Mutating a minibinder against HypA

The target is hydrogenase maturation factor HypA from Wolinella succinogenes.

Target sequence: MHEYSIVTALLELCENHAKSNKAKKVTKVVVALGERSGVEPQLLESAFEVFKLDSVCAESELVIETKPMKFRCRSCGAEFLPKGIDFGSCEVCKAPNPELVGGKEMHLQSLEMEAEDEG

Starting binder sequence: QQQQFQNAEIDIRRRGGGIQIIIRFRIDLQEIYERNRRDDEELMRLFIRKARETGLYHLLFNV

Predicted starting complex, target first:
């Protein structure tokens, strides 16, 4: 179960960015998770809620944006979403073996922080 | 224009007595996780201890 390790890495990243921007706290963390990322959103949320309490993110909200599966043709570059379970060929040029290009995301998308006013 | 950037984008706004900073980027957490990997059992025990210490007992039902 790697959700706990992901959260600790995420919080370290948030801390580093907060320090770089002289922020006093992080208020919002947005993460993109693909349908095929292997990460359970509810477990990620629970881990974040507990581990954030000793960090600059203690009062922050975690927002998880889920991303659908998406394919790209290796021959012509067309991108398409699966139609049921039939995604073995490009819907434009009929070439076989399209590649999965969306749905495995595990990205930090954005941070919102508050910094002290100068003084 | 956030949809035109593939790199980090920073938006700074003055709000009341403070400064709001919004950073938009696309940082791959998988690479960071693999670089900073820790023992999953150790982290589970830490999660349980911290949830108990802070009174967040309802989160233990998801373990």
């Amino acid at each position: 179960m790697h959700e706990y390790s992901i959260v600790t890495a995420l919080l370290e990243l948030c801390e580093n960015h907060a320090k770089s921007n002289k922020a006093k706290k992080v208020t919002k963390v947005v993460v993109a998770l693909g349908e095929r990322s292997g990460v359970e959103p509810q477990l990620l949320e629970s881990a974040f809620e507990v581990f954030k309490l000793d960090s600059v993110c203690a009062e922050s909200e975690l927002v998880i944006e889920t991303k659908p599966m998406k394919f790209r043709c290796r021959s012509c570059g067309a991108e398409f979403l699966p139609k049921g379970i039939d995604f073995g060929s490009c819907e434009v040029c009929k070439a076989p073996n399209p590649e999965l290009v969306g749905g495995k995301e595990m990205h930090l998308q954005s941070l919102e922080m508050e910094a002290e006013d100068e003084g | 224009q956030q949809q035109q950037f593939q790199n980090a984008e920073i938006d700074i706004r003055r709000r009341g007595g403070g400064i709001q900073i919004i950073i938009r980027f696309r940082i791959d957490l998988q690479e960071i996780y693999e670089r900073n990997r820790r023992d999953d059992e150790e982290l589970m025990r830490l999660f349980i201890r911290k949830a108990r210490e802070t009174g967040l007992y309802h989160l233990l039902f998801n373990v």

All structures and outcomes here are computed predictions, untested by experiment.

1. Q: The starting binder is the first incumbent, the design to beat. How does it fare with mutations K50R and L59M?
A: The variant scores below it. Binder Arg50 keeps the salt bridge to target Asp54 and the contact with Phe51 but leaves Val50. Binder Met59 adds target Glu49, while binder Asn62 loses its hydrogen bond to target Ser46. The losses may outweigh the gain.

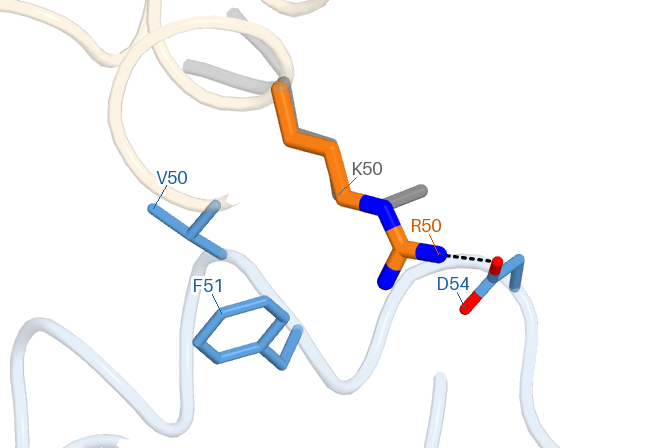
K50R beside target Val50, Phe51 and Asp54, with the old side chain gray, the new one orange and target residues blue. The close-ups each come from a single predicted structure, whose polar contacts are dashed; the text counts only contacts that most of the models share.

2. Q: What do Y33R and D40E do?
A: The pair scores above the incumbent and is carried forward. Binder Arg33 touches the same residues as the tyrosine did. In the binder's second helix, Glu40 retains a hydrogen bond to target Ser5 and also reaches that residue's backbone and His2. Glutamate's extra reach is a plausible cause, though neither mutation is tried alone.

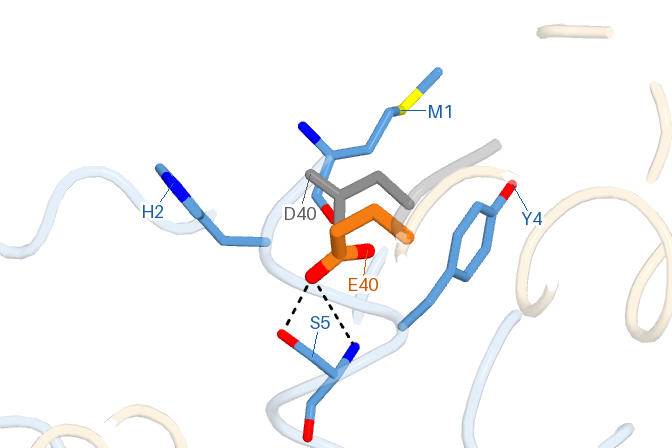
D40E with target His2, Tyr4 and Ser5.

3. Q: How do I19L and E40D compare?
A: They score below the incumbent. Binder Leu19 preserves the backbone bond to target Ala115, but Asp40 gives up the hydrogen bonds to target Ser5 and the contact with His2. The shorter acid is the likelier culprit.

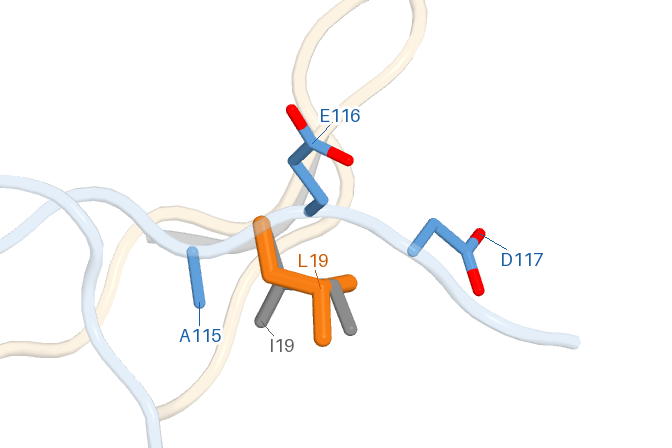
I19L near target Ala115, Glu116 and Asp117.

4. Q: What follows from G18E, F25M and D28S?
A: This variant scores far above the incumbent and replaces it. Where glycine offered little, binder Glu18 forms a salt bridge with target Lys24, despite lying near the like-charged Glu114. Binder Met25 leaves target His17 but still rests against Leu108 and Leu111, and binder Ser28 only grazes target His107. The new charge pair may help, but the three effects cannot be separated.

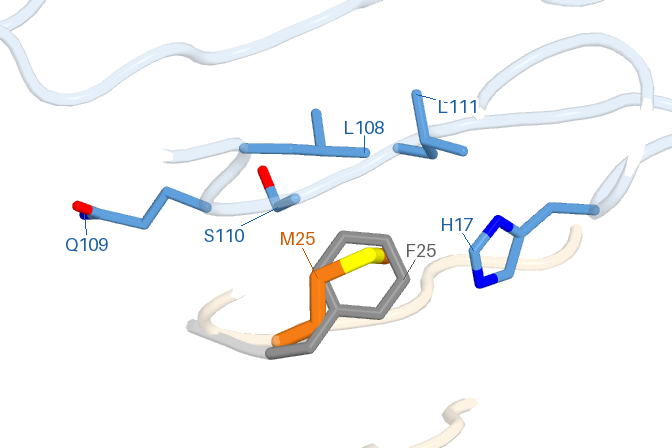
F25M among target His17, Leu108 and Leu111.

5. Q: Where do I21Y and R26N leave the design?
A: It scores far below the incumbent. Binder Tyr21 adds a hydrogen bond to the backbone of target Asn21, and position 26 switches its hydrogen bond from target His107 to Gln109. Elsewhere, links to target Asp117 and Glu112 break, perhaps because the bulky ring disturbs the paired strands.

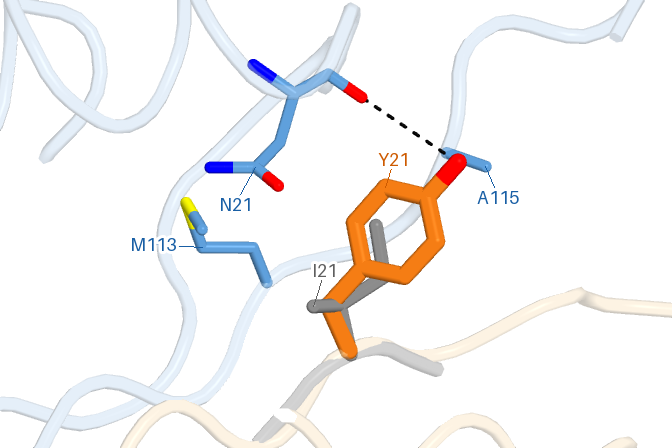
I21Y beside target Asn21, Met113 and Ala115.

6. Q: What about E18L, I22E, M44L and F47L?
A: Together they score far below the incumbent. No reliable complex is predicted, so only the former contacts offer clues. Binder Leu18 cannot form a salt bridge with target Lys24, Glu22 would face the negative target Glu112, and Leu47 replaces a ring nestled among target Tyr4, Val50 and Phe51. Any of these could contribute.

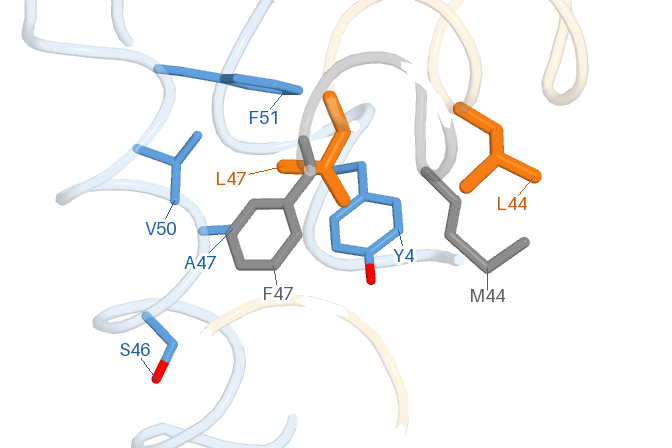
F47L and M44L with target Tyr4, Val50 and Phe51.

7. Q: How does the binder respond to Q3F, I19V, Q20L and E40D?
A: It scores far below the incumbent. Binder Asp40 lacks glutamate's hydrogen bonds to the backbone of target Glu3, Tyr4 and Ser5, where a helix begins and exposed amides suit an acid. Binder Leu20 cannot hydrogen-bond to target Glu112, Val19 loses target Glu116 and Asp117, and binder Phe3 finds no stable partner. The losses probably add up.

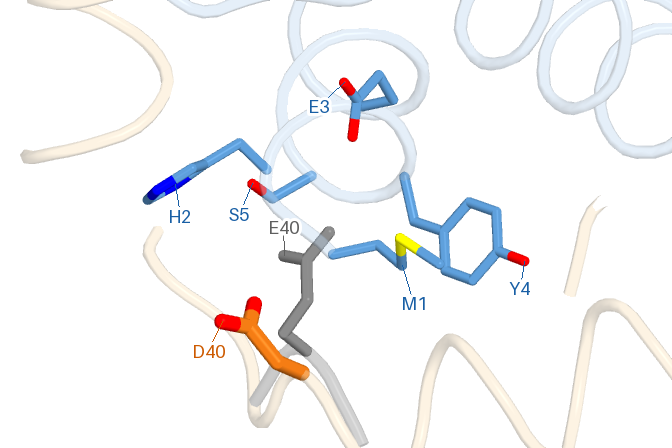
E40D beside target Met1 through Ser5.

8. Q: What happens with R24K, Q30K and F47Y?
A: The result scores far below the incumbent. Binder Lys24 stays peripheral, Lys30 gains a hydrogen bond to the backbone of target Lys104, and binder Tyr47 keeps phenylalanine's neighbours. The contacts explain little, although a hydroxyl may be unwelcome in that largely nonpolar site.

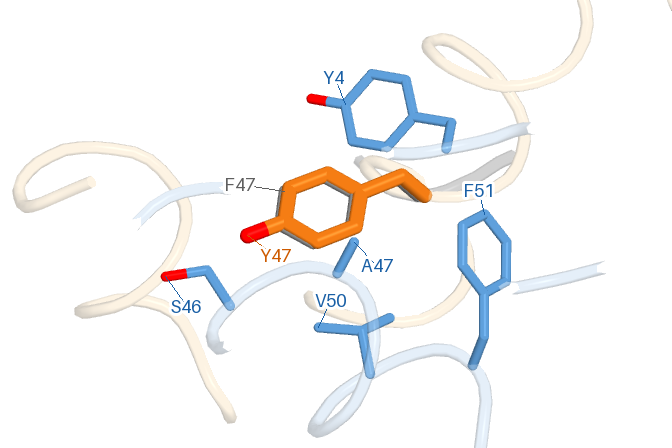
F47Y among target Tyr4, Ser46, Ala47, Val50 and Phe51.

9. Q: How do I22V and M25I fare?
A: They score below the incumbent. Binder Val22 still meets target Glu112, whereas Ile25 trades target Ser110 and Leu111 for His17. A branched side chain may follow this target strand less well than flexible methionine.

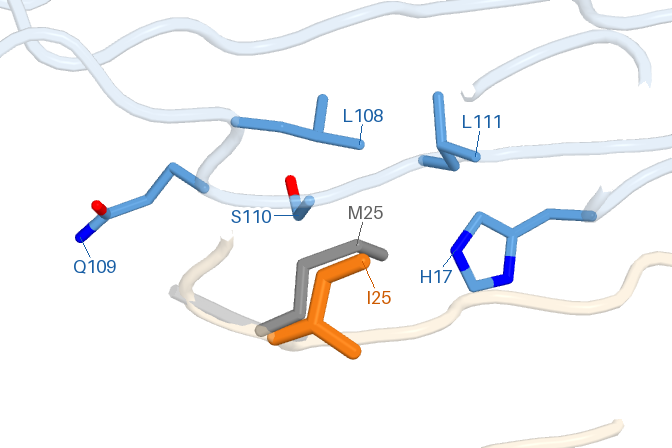
M25I with target His17 and Leu108 through Leu111.

10. Q: What is the effect of I21D, I22D, M25D and S28M?
A: The variant scores far below the incumbent, and its placement on the target is uncertain. Aspartates replace binder side chains that lay against target Met113, Glu112, Leu108 and Leu111. Putting acids beside nonpolar groups and another acid is probably costly.

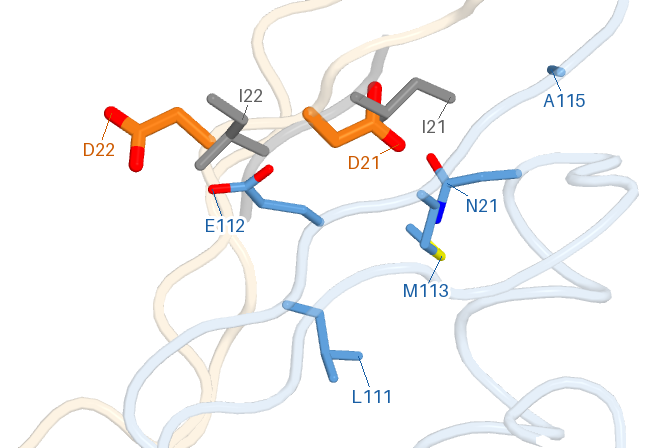
I21D and I22D laid onto the earlier design's pose, near target Asn21, Glu112 and Met113.

11. Q: And L29I, E40I and L46W?
A: These score far below the incumbent, with no dependable bound arrangement. Binder Leu29 had fitted among target Ile6, Leu10 and Val31, where different branching may clash. Binder Ile40 has no acid to cap the target helix, and Trp46 may crowd target Phe51. Which matters most is unresolved.

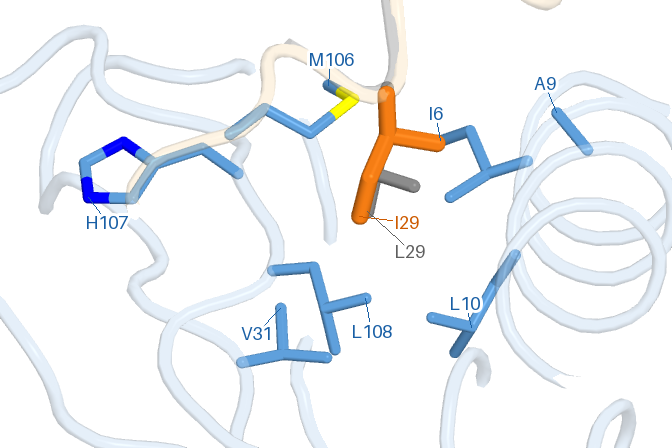
L29I among target Ile6, Leu10, Val31 and Met106.

12. Q: What comes of N36K and E40S?
A: The pair scores far below the incumbent. Binder Lys36 turns a hydrogen bond with target Glu12 into a salt bridge. Binder Ser40, however, bonds only to the backbone of target Met1, abandoning Glu3 through Ser5. Losing the helix cap plausibly outweighs the new charge pair.

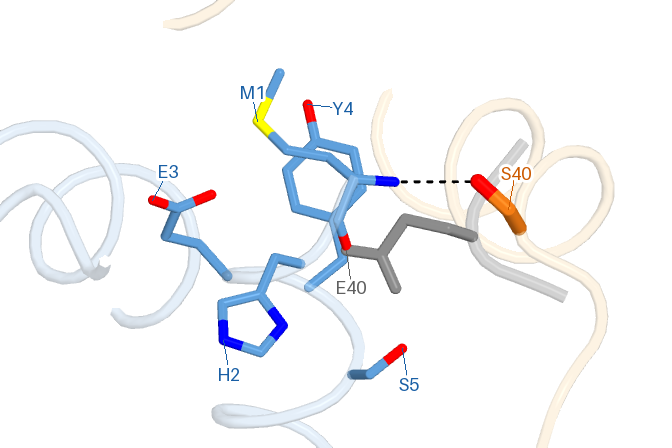
E40S beside target Met1 through Ser5.

13. Q: How do I12R, N36L, R37G and M44R perform?
A: They score above the incumbent, and all are kept. Binder Arg12 gains a hydrogen bond to target Asn21, while Leu36 exchanges a hydrogen bond with target Glu12 for packing against it and Ala9. Binder Gly37 remains off the interface, and Arg44 still touches target Tyr4. The added bond and packing may share the credit.

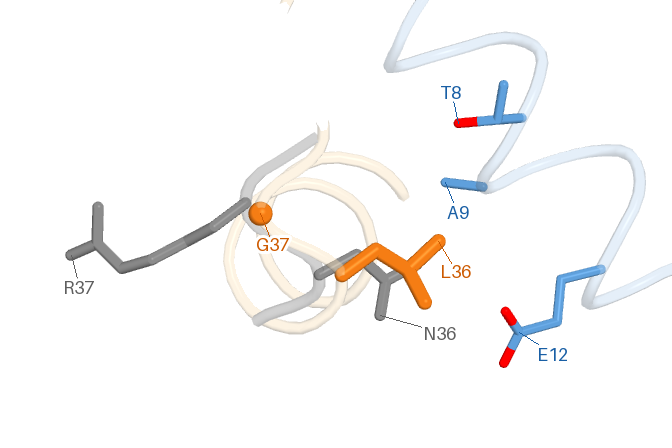
N36L and R37G near target Thr8, Ala9 and Glu12.

14. Q: What do M25F, L43V, R44M and L46E bring?
A: This variant scores below the incumbent. Binder Phe25 adds target Leu13, Val43 swaps target Ser5 for Phe51, and binder Met44 stays against target Tyr4. Binder Glu46 puts a charge against the ring of target Phe51, and binder Leu29 loses target Leu10. Either could offset the extra packing.

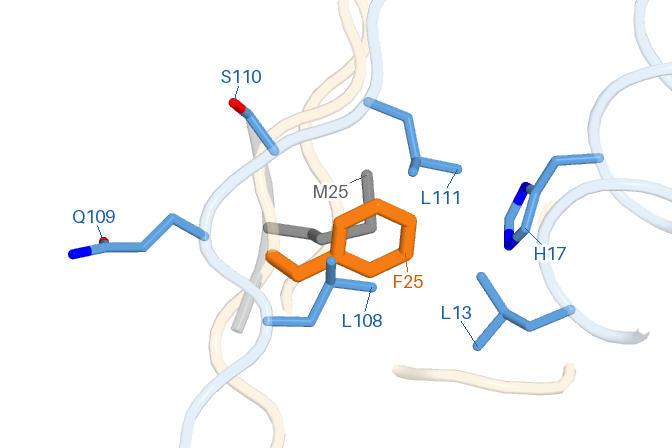
M25F with target Leu13, His17, Leu108 and Leu111.

15. Q: Where does a variant with Q4Y and M25Y stand?
A: It scores far below the incumbent. Binder Tyr4 reaches target Leu13, and binder Tyr25 hydrogen-bonds to target His17 but leaves Ser110 and Leu111. Isoleucine at 25 loses the same neighbours, which suggests that they matter.

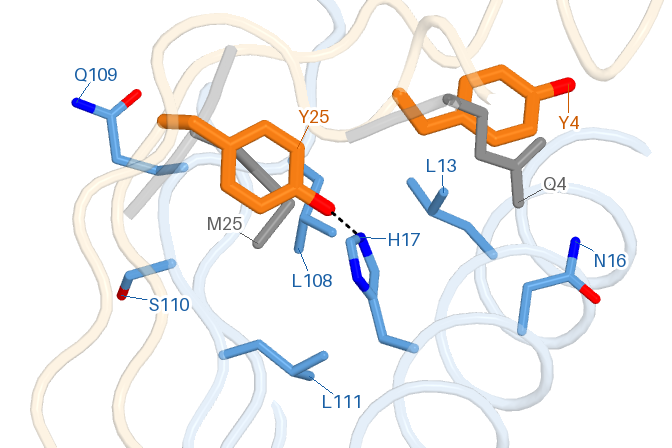
M25Y and Q4Y near target Leu13, His17 and Leu108.

16. Q: What results from I19F, R24I, L43F and N62M?
A: The combination scores far below the incumbent. Binder positions 19, 24 and 43 keep their partners, and Met62 meets target Gln42 and Leu43. Binder Leu36 and Leu59 lose target Glu12 and Ser46, respectively. These modest shifts do not clearly explain so large a drop.

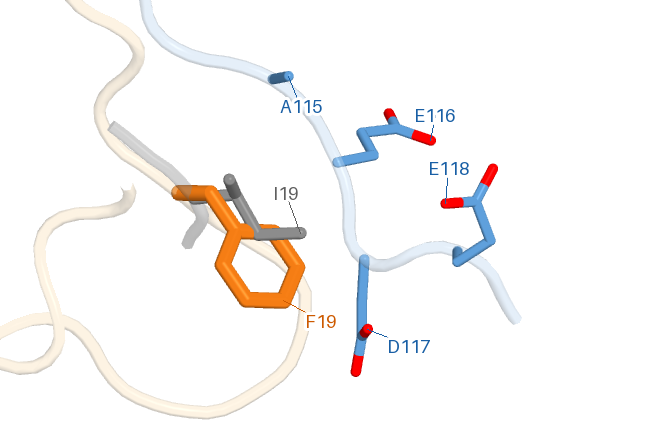
I19F beside target Ala115 through Glu118.

17. Q: How does the design do with F5L, I23E and R38K?
A: It scores about level with the incumbent, which stays. Binder Glu23 trades contact with target Met113 for hydrogen bonds to His17 and Asn21. Binder Lys38 meets target Thr8, and Leu5 has no stable partner. Binder Arg12 and Arg14 lose their bonds to the target, so gains and losses may cancel.

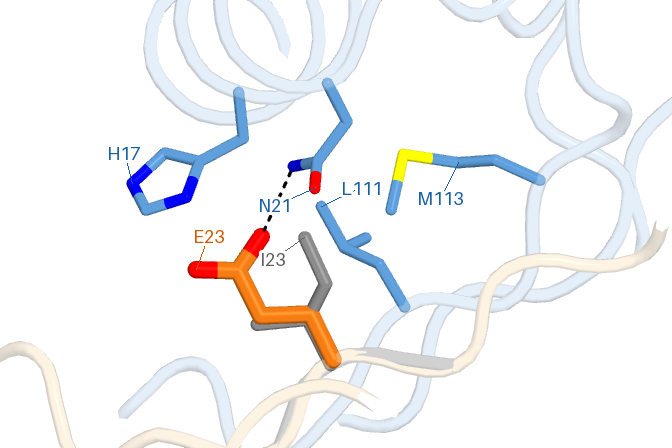
I23E among target His17, Asn21, Leu111 and Met113.

The best design is variant 13, which scores far above the start and has a confidently predicted interface. It carries I12R, G18E, F25M, D28S, Y33R, N36L, R37G, D40E and M44R.

Final binder sequence: QQQQFQNAEIDRRRRGGEIQIIIRMRISLQEIRERLGRDEEELRRLFIRKARETGLYHLLFNV

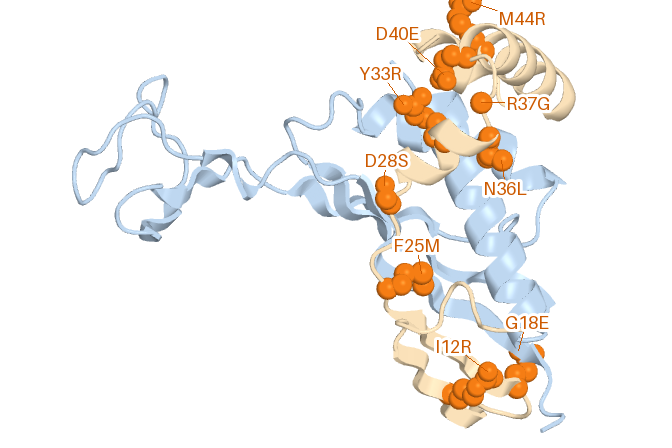
The final complex, with the target pale blue, the binder pale orange and side chains that differ from the start as orange spheres.

The predictions favor a binder whose second strand and following loop, positions 19 to 29, pair by backbone hydrogen bonds with the target between Met106 and Ala115. Since mutations always come in groups, individual preferences are inferences. Along this stretch they point to nonpolar binder side chains of moderate size: Ile19, Ile21, Ile22, Met25 and Leu29. Position 23 appears to tolerate an acid that finds polar partners. At the edge, binder Glu18 and Arg14 complement target Lys24 and Asp117, and binder Arg12 bonds to target Asn21.

Against the target's helices, the favored binder has Glu40, long enough to cap the first helix, Leu36 beside target Ala9, and Leu43, Leu46, Phe47 and Lys50 covering the patch around target Tyr4, Val50 and Phe51. The predictions disfavor variants with a shorter or uncharged residue at 40, acids at 21, 22, 25 or 46, or tyrosine at 21, 25 or 47. They also caution against gaining a new contact at the expense of established ones.